# Designing an antibody Fv against the bacterial copper chaperone CopZ

Target sequence: MEKVKLNVKGMSCQHCVKAVESALEAIDGVSSVKVKLSSGTAVVLYDGAKTNVGALKAAINAQGYQAE

Starting Fv, numbered sequentially along each chain: VH: QVQLVQSGAEVKKPGASVKVSCKASGYSLESSALSWVRQAPGQGIEWMGWIFSKYRYANYAQKVQGRVTMTTDRSTSTAYMDLRSLRSDDTAVYYCARWGFGPPDSPNSELGKQVWGQGTTVTVSS VL: DVVMTQSPLSLPVTLGQPASISCRSSQSLELGFGINKLNWFQQRPGQSPRRLIYKASILDSGVPDRFSGSGSGTDFTLKISRVEAEDVGFYYCMQDKNIRVTFGGGTKVEIK

Co-folded model of the target and the binder:
């Protein structure tokens, strides 16, 4: 299990948080997601054999947000 | 001013490959995902995949997984879709598109506006 | 993948009359707070597709207000309040809740 903290730009409300959470939770290999609106961050626990940070960032970007 | 301009029509034989180009002007390919879709004659729209050039990541539809590669060349602002092992049922019009998935709280931003290529006809016949 | 099913497949309409197109998804497209990741696209004959509606009900820039979208969860509807000649073409629903985007099979709108 690997852990990453991503900075997510563009979240301004709770449905933005839900969009990011849902997108990340849908990825095979993701075991937990914690998104904080106040800090604009997403902490993801994932199986590096099944997914990677690029895929996590792309899923966030697909919802209209920038991930760093 | 924002445009996606695609390469011209192609005729290929089964088993060959095709590489369709999509040149972006008026915006950076790194600023948003670029989708590729296709439409066979008389058929609906089929999504082929997205490329997220900022993250060096592409995600492909299950049906074409393993036969398609999507790339970008930042120096020429051009995206490419390479489809290999062509079959007759790959005959279609291929489009690149940015369809405007900007931040939900800024739906009218420049990145929220959709842009479509003009389409590239690929014909696969023996 | 999320399967998107449209009905009807063909919709002959009379100019000036309303039209309605249905879309069903195999999974809920809802995020909560009334947000649904459902889009409607139009493709006029000989043209590239264009998005009409996103988030199930929000009109895209430059789309006439005779178009409207409604629905939530797994059931969605596109309505044209008064069909005009320029509305002839194909209409597709599309979900973008998941990174693997899927389209419905399309509905042909034609003047009878």
């Amino acid at each position: 299990m690997e852990k990453v903290k991503l900075n997510v730009k563009g979240m301004s409300c709770q449905h933005c948080v839900k969009a990011v959470e849902s997108a990340l939770e849908a990825i095979d290999g993701v075991s937990s997601v914690k998104v904080k609106l106040s800090s604009g961050t997403a902490v993801v626990l994932y199986d590096g054999a099944k997914t990677n940070v690029g895929a996590l960032k792309a899923a966030i970007n697909a919802q209209g947000y920038q991930a760093e | 001013q924002v445009q996606l301009v695609q390469s011209g029509a192609e005729v290929k034989k089964p088993g060959a490959s095709v590489k369709v180009s999509c040149k972006a002007s008026g915006y950076s390919l790194e600023s948003s995902a670029l989708s590729w879709v296709r439409q066979a004659p008389g058929q609906g729209i089929e999504w082929m995949g997205w490329i997220f050039s900022k993250y060096r990541y592409a995600n492909y539809a299950q049906k074409v997984q393993g036969r398609v590669t999507m790339t970008t060349d930042r120096s020429t602002s051009t995206a490419y879709m390479d489809l290999r092992s062509l079959r007759s049922d790959d005959t279609a019009v291929y489009y690149c598109a940015r369809w405007g998935f900007g931040p939900p709280d800024s739906p009218n931003s420049e990145l929220g506006k959709q842009v479509w290529g003009q389409g590239t006809t690929v014909t696969v016949s023996s | 993948d999320v399967v998107m099913t449209q009905s009807p497949l063909s919709l002959p309409v009379t100019l000036g009359q309303p039209a309605s197109i249905s879309c069903r998804s195999s999974q809920s497209l809802e995020l909560g707070f009334g947000i649904n990741k459902l889009n409607w696209f139009q493709q006029r004959p000989g043209q590239s597709p264009r998005r009409l509606i996103y988030k199930a009900s929000i009109l895209d820039s430059g789309v006439p207000d005779r178009f409207s979208g409604s629905g939530s969860g797994t059931d969605f509807t596109l309505k044209i309040s008064r069909v005009e000649a320029e509305d002839v073409g194909f209409y597709y629903c599309m979900q973008d809740k998941n990174i693997r985007v899927t389209f419905g099979g399309g509905t042909k709108v034609e003047i009878k």

All structures and binding effects here are computed by a model, not measured.

## Trial 1: heavy-chain P104Y, light-chain D96Y

Is this pair neutral for binding?

Prediction: Yes, about neutral. The starting design remains the parent, the best design so far.

Heavy-chain Y104 keeps proline's contact with target Y65 and adds target C16, while light-chain Y96 makes a backbone hydrogen bond to target Q63. Heavy-chain D105 loses its hydrogen bond to target S12, which may offset these gains.

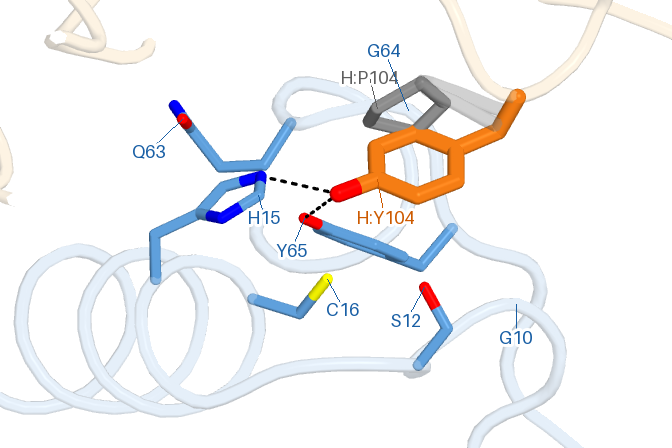
Heavy-chain P104Y near target C16 and Y65, with the parent overlaid on the new pose (old side chain gray, new orange, target residues blue). These views use one predicted model apiece and draw its polar contacts as dashes; some don't hold up in repeat predictions, and the text doesn't count them.

## Trial 2: heavy-chain S31T+Y55M

Compared with the parent, does this version bind better?

Prediction: No, binding declines sharply.

In the parent, heavy-chain S31 only grazes target Q66, but heavy-chain Y55 lies against target K57, A58 and N61 and hydrogen-bonds to the A67 backbone. Losing that ring is the likelier cause, though the variant cannot be placed reliably.

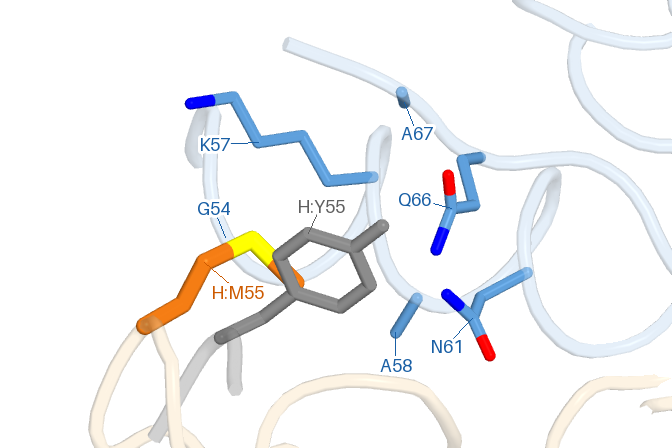
Heavy-chain Y55M beside target K57, A58, N61 and A67.

## Trial 3: heavy-chain S31P+F101Y, light-chain I35V

Do these mutations favor or disfavor binding?

Prediction: They strongly disfavor it.

Originally, heavy-chain S31 and F101 only brush the target, and light-chain I35 rests on target H15. Proline restricts the backbone, tyrosine adds a hydroxyl and valine shortens a contact, but without a trustworthy complex the cause stays open.

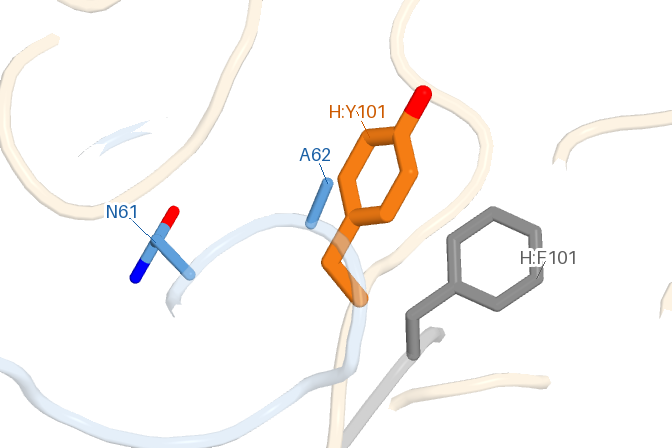
Heavy-chain F101Y near target N61 and A62.

## Trial 4: heavy-chain K54R, light-chain F33G+I99L

True or false: this variant and the parent bind about equally.

Prediction: False; the variant binds far better and becomes the parent.

Light-chain L99 extends isoleucine's contact with target A58 to A59. Light-chain F33G removes a ring from target Q14 and H15, while light-chain G32 gains a backbone hydrogen bond to target S22, and light-chain K37 bonds to the target A62 backbone. Heavy-chain R54, like the lysine, only skims target Q66. A more flexible loop and a better fit against the alanines may both help.

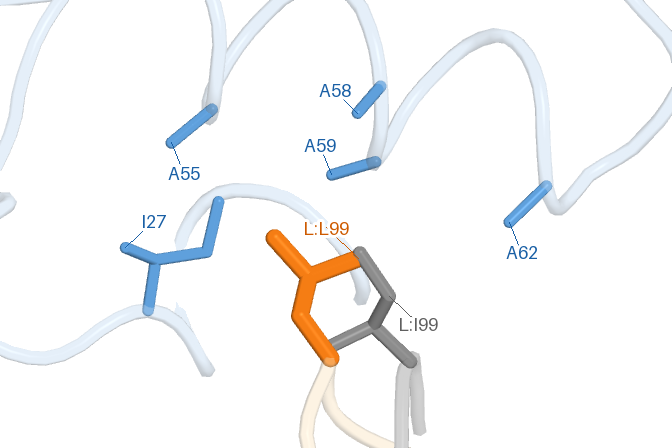
Light-chain I99L among target I27, A55, A58 and A59.

## Trial 5: heavy-chain G112Y, light-chain I35V+N98R

Is this variant an improvement over the parent?

Prediction: No, it is a step backward.

Light-chain R98 gains a hydrogen bond to the target A26 backbone, heavy-chain Y112 just reaches target G64, and light-chain position 35 still grazes target A19. These contacts do not explain the decline.

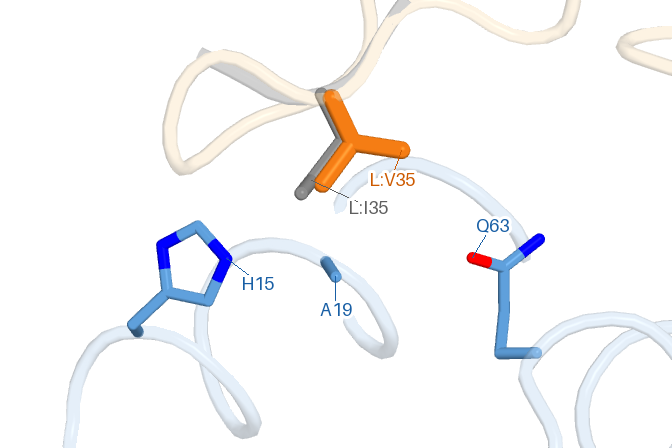
Light-chain I35V near target H15, A19 and Q63.

## Trial 6: heavy-chain S32N, light-chain G34Q+K37F

How is binding affected by these mutations?

Prediction: Very negatively.

No dependable complex emerges. Phenylalanine cannot replace the hydrogen bond from light-chain K37 to the target A62 backbone, a plausible cause. The other two positions make little or no contact in the parent, though larger residues could strain their loops.

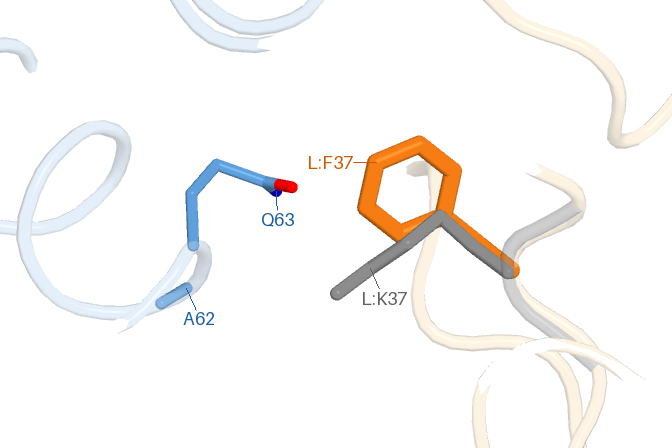
Light-chain K37F near target A62 and Q63, with the variant overlaid on the parent's pose.

## Trial 7: heavy-chain P103S+D105V

Is this change neutral as far as binding goes?

Prediction: No, it is detrimental.

Heavy-chain D105 hydrogen-bonds to the side chain and backbone of target S12, whereas valine finds no lasting contact. Heavy-chain position 103 brushes target G64 either way, so the lost polar anchor seems the likelier cause.

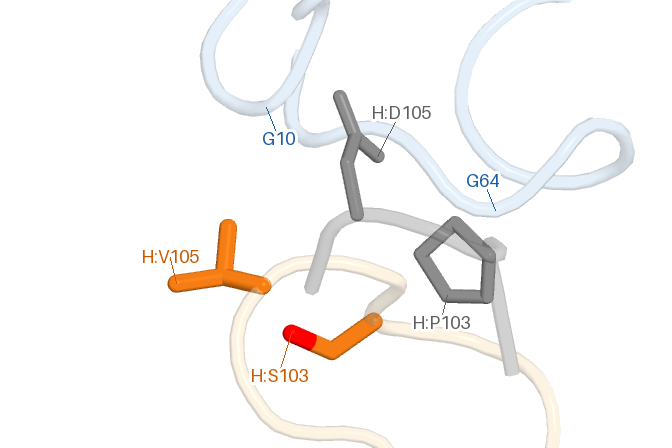
Heavy-chain P103S+D105V near target G10 and G64, with the parent overlaid on the new pose.

## Trial 8: heavy-chain F52L, light-chain G33R

Does this version bind better than the parent?

Prediction: No, binding falls steeply.

The parent's heavy-chain F52 covers target A58 and N61, and light-chain G33 lies near target H15 and K18. The variant's placement is uncertain, but leucine may cover the helix less well, and arginine may repel target K18.

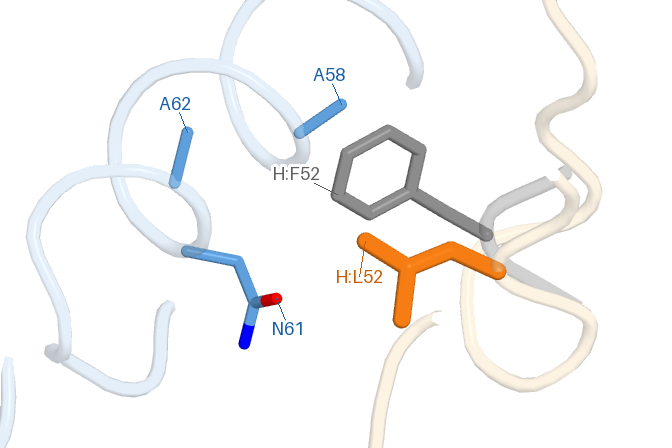
Heavy-chain F52L beside target A58, N61 and A62.

## Trial 9: heavy-chain F101S, light-chain I35N

Does this pair favor or disfavor binding?

Prediction: It disfavors binding heavily.

Heavy-chain F101 presses on target A62, while serine only skims that area. Light-chain N35 gains a hydrogen bond to target Q63, but light-chain K37 loses its bond to target A62. The new polar contact apparently cannot repay these losses.

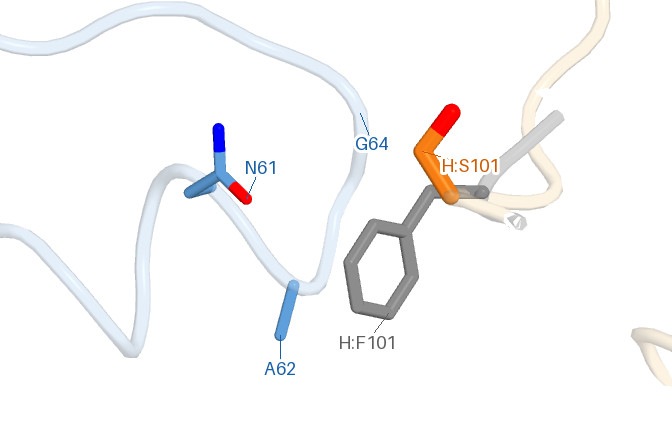
Heavy-chain F101S near target N61, A62 and G64.

## Trial 10: heavy-chain G102P, light-chain N98R

Claim: this variant binds about as well as the parent. True or false?

Prediction: False; it binds better and is the new parent.

Neither old residue holds a target contact. Light-chain R98 now hydrogen-bonds to the target A26 backbone, and heavy-chain P102 lightly meets target Q63 and G64. That bond also forms in trial 5, so it guarantees no gain; proline may contribute by stiffening CDR-H3.

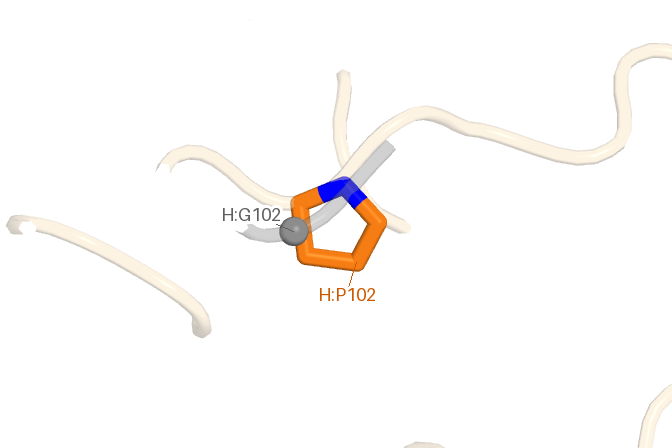
Heavy-chain G102P, with no target residue close enough to draw.

## Trial 11: heavy-chain R56D, light-chain I35V+L59R

Does this variant improve on the parent?

Prediction: No, it is on par, and the parent stays.

Both charge changes fall at positions without stable target contact, and light-chain V35 grazes target A19 as isoleucine does. Heavy-chain Y55 loses a hydrogen bond to target Q66, seemingly at little cost.

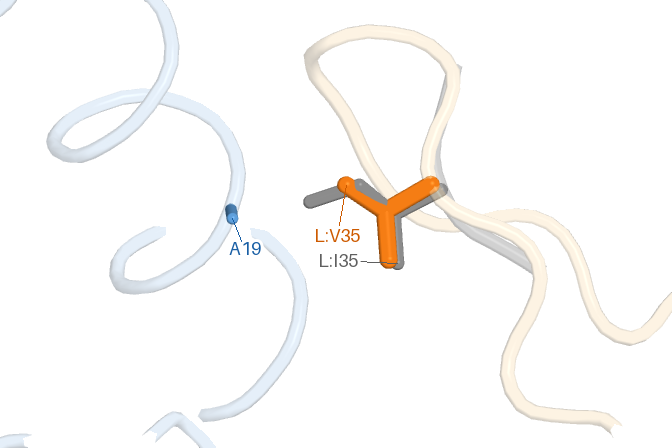
Light-chain I35V beside target A19.

## Trial 12: heavy-chain R54K+G100P, light-chain K37R

How does binding respond to these mutations?

Prediction: Negatively.

In this parent, heavy-chain R54 hydrogen-bonds to target Q66 and forms a salt bridge with E68; lysine keeps only the former. Light-chain R37 adds a bond to target Q63, but light-chain R98 loses target A26, and light-chain L99 loses target A55 and A58. These losses may outweigh the gain, and heavy-chain P100, though out of contact, could alter its loop.

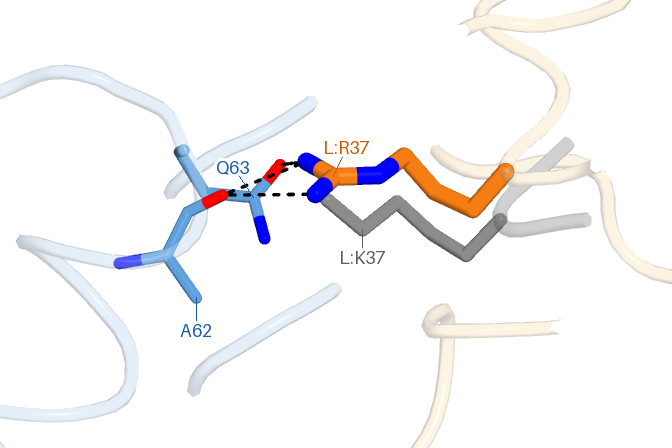
Light-chain K37R beside target A62 and Q63.

## Trial 13: heavy-chain L111K+G112Y

Is this a neutral change for binding?

Prediction: Yes, roughly neutral, so the parent is kept.

Heavy-chain Y112 gains a hydrogen bond to the target G64 backbone, and heavy-chain K111 just reaches target Q66, with no evident benefit. Each mutation from trial 5 has now appeared without a net penalty, suggesting that their effects depend on context.

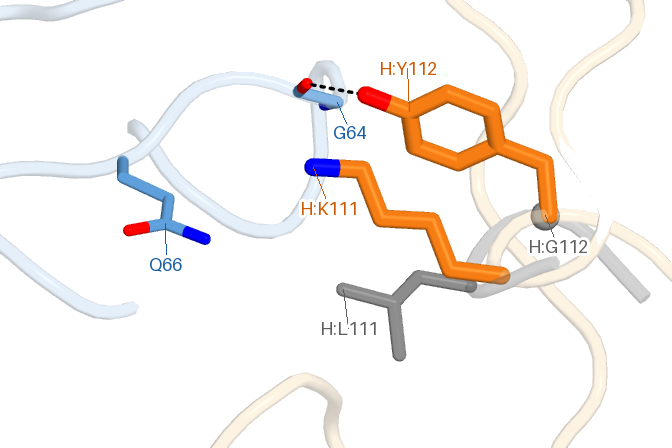
Heavy-chain L111K+G112Y near target G64 and Q66.

## Trial 14: heavy-chain R54V+P102G+P103T

Set against the parent, does this version show improved binding?

Prediction: No, binding is much weaker.

Heavy-chain V54 gives up arginine's bonds to target Q66 and E68, and light-chain L99 slips off target A58. The two prolines touch the target only lightly, but replacing them may also loosen CDR-H3.

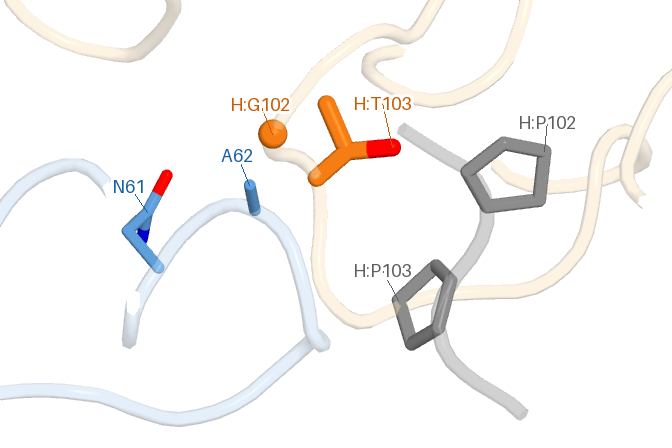
Heavy-chain P102G+P103T near target N61 and A62, with the parent overlaid on the new pose.

## Trial 15: heavy-chain F52Q+Y55W

Is binding favored or disfavored by this pair?

Prediction: It is strongly disfavored.

Heavy-chain Q52 only brushes target N61, where phenylalanine covers A58 and N61. Heavy-chain W55 still lies on the helix but lacks tyrosine's hydrogen bonds to target Q66 and A67. Extra bulk seems a poor substitute for these contacts.

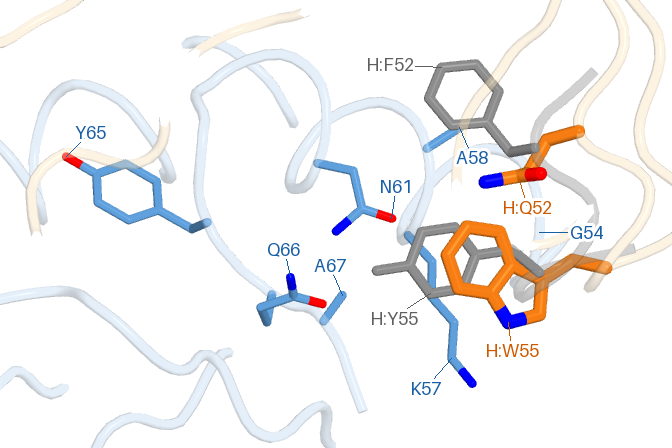
Heavy-chain F52Q+Y55W near target K57, A58, N61, Q66 and A67.

## Trial 16: heavy-chain R54L+D105T, light-chain G32D

True or false: this variant roughly matches the parent in binding.

Prediction: False; it binds far worse.

Heavy-chain L54 loses target Q66 and E68, heavy-chain T105 loses the bond to target S12, and heavy-chain Y55 loses its hydrogen bonds. Light-chain D32 adds contacts with target K18, A19 and S22 but puts a negative charge near target E25. Lost bonds and repulsion may both matter.

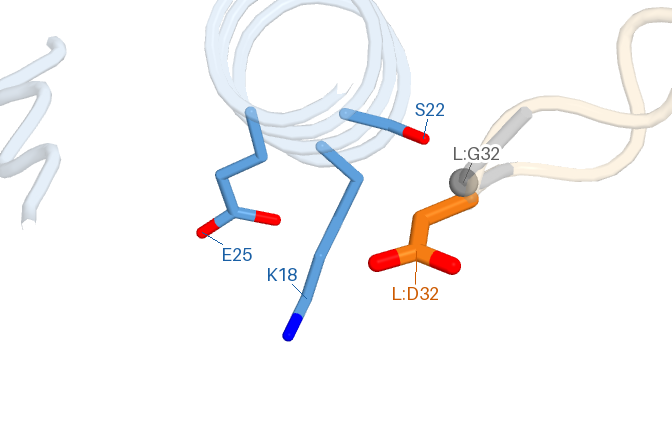
Light-chain G32D near target K18, S22 and E25.

## The final design

The best design comes from trial 10 and carries heavy-chain K54R+G102P and light-chain F33G+N98R+I99L. It is predicted to bind far better than the start, with moderate confidence in the modelled interface.

Final sequence: VH: QVQLVQSGAEVKKPGASVKVSCKASGYSLESSALSWVRQAPGQGIEWMGWIFSRYRYANYAQKVQGRVTMTTDRSTSTAYMDLRSLRSDDTAVYYCARWGFPPPDSPNSELGKQVWGQGTTVTVSS VL: DVVMTQSPLSLPVTLGQPASISCRSSQSLELGGGINKLNWFQQRPGQSPRRLIYKASILDSGVPDRFSGSGSGTDFTLKISRVEAEDVGFYYCMQDKRLRVTFGGGTKVEIK

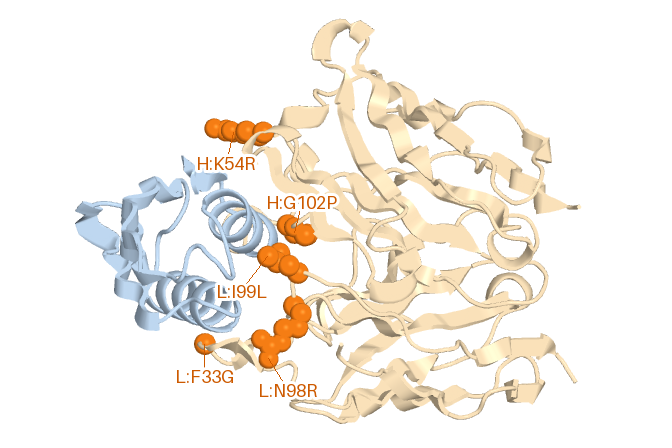
The final complex, with CopZ pale blue, the Fv pale orange and the mutated side chains as orange spheres.

## What CopZ wants from a binder

The predictions favor aromatic and nonpolar cover for the target's alanine-rich helix around A55 to A62, supplied by heavy-chain F52, Y55, Y57 and F101 and light-chain L99.

Around that patch they favor matched polar partners: heavy-chain R54 for target Q66 and E68, heavy-chain D105 for target S12, and light-chain K37 and R98 for the target backbone at A62 and A26. Glycine at light-chain 33 and proline at heavy-chain 102 appear to suit the loops, although no mutation is tested alone.

They argue against removing the central rings, replacing charged anchors with nonpolar residues, or placing like charges near target K18 or E25. An added hydrogen bond does not by itself ensure better predicted binding.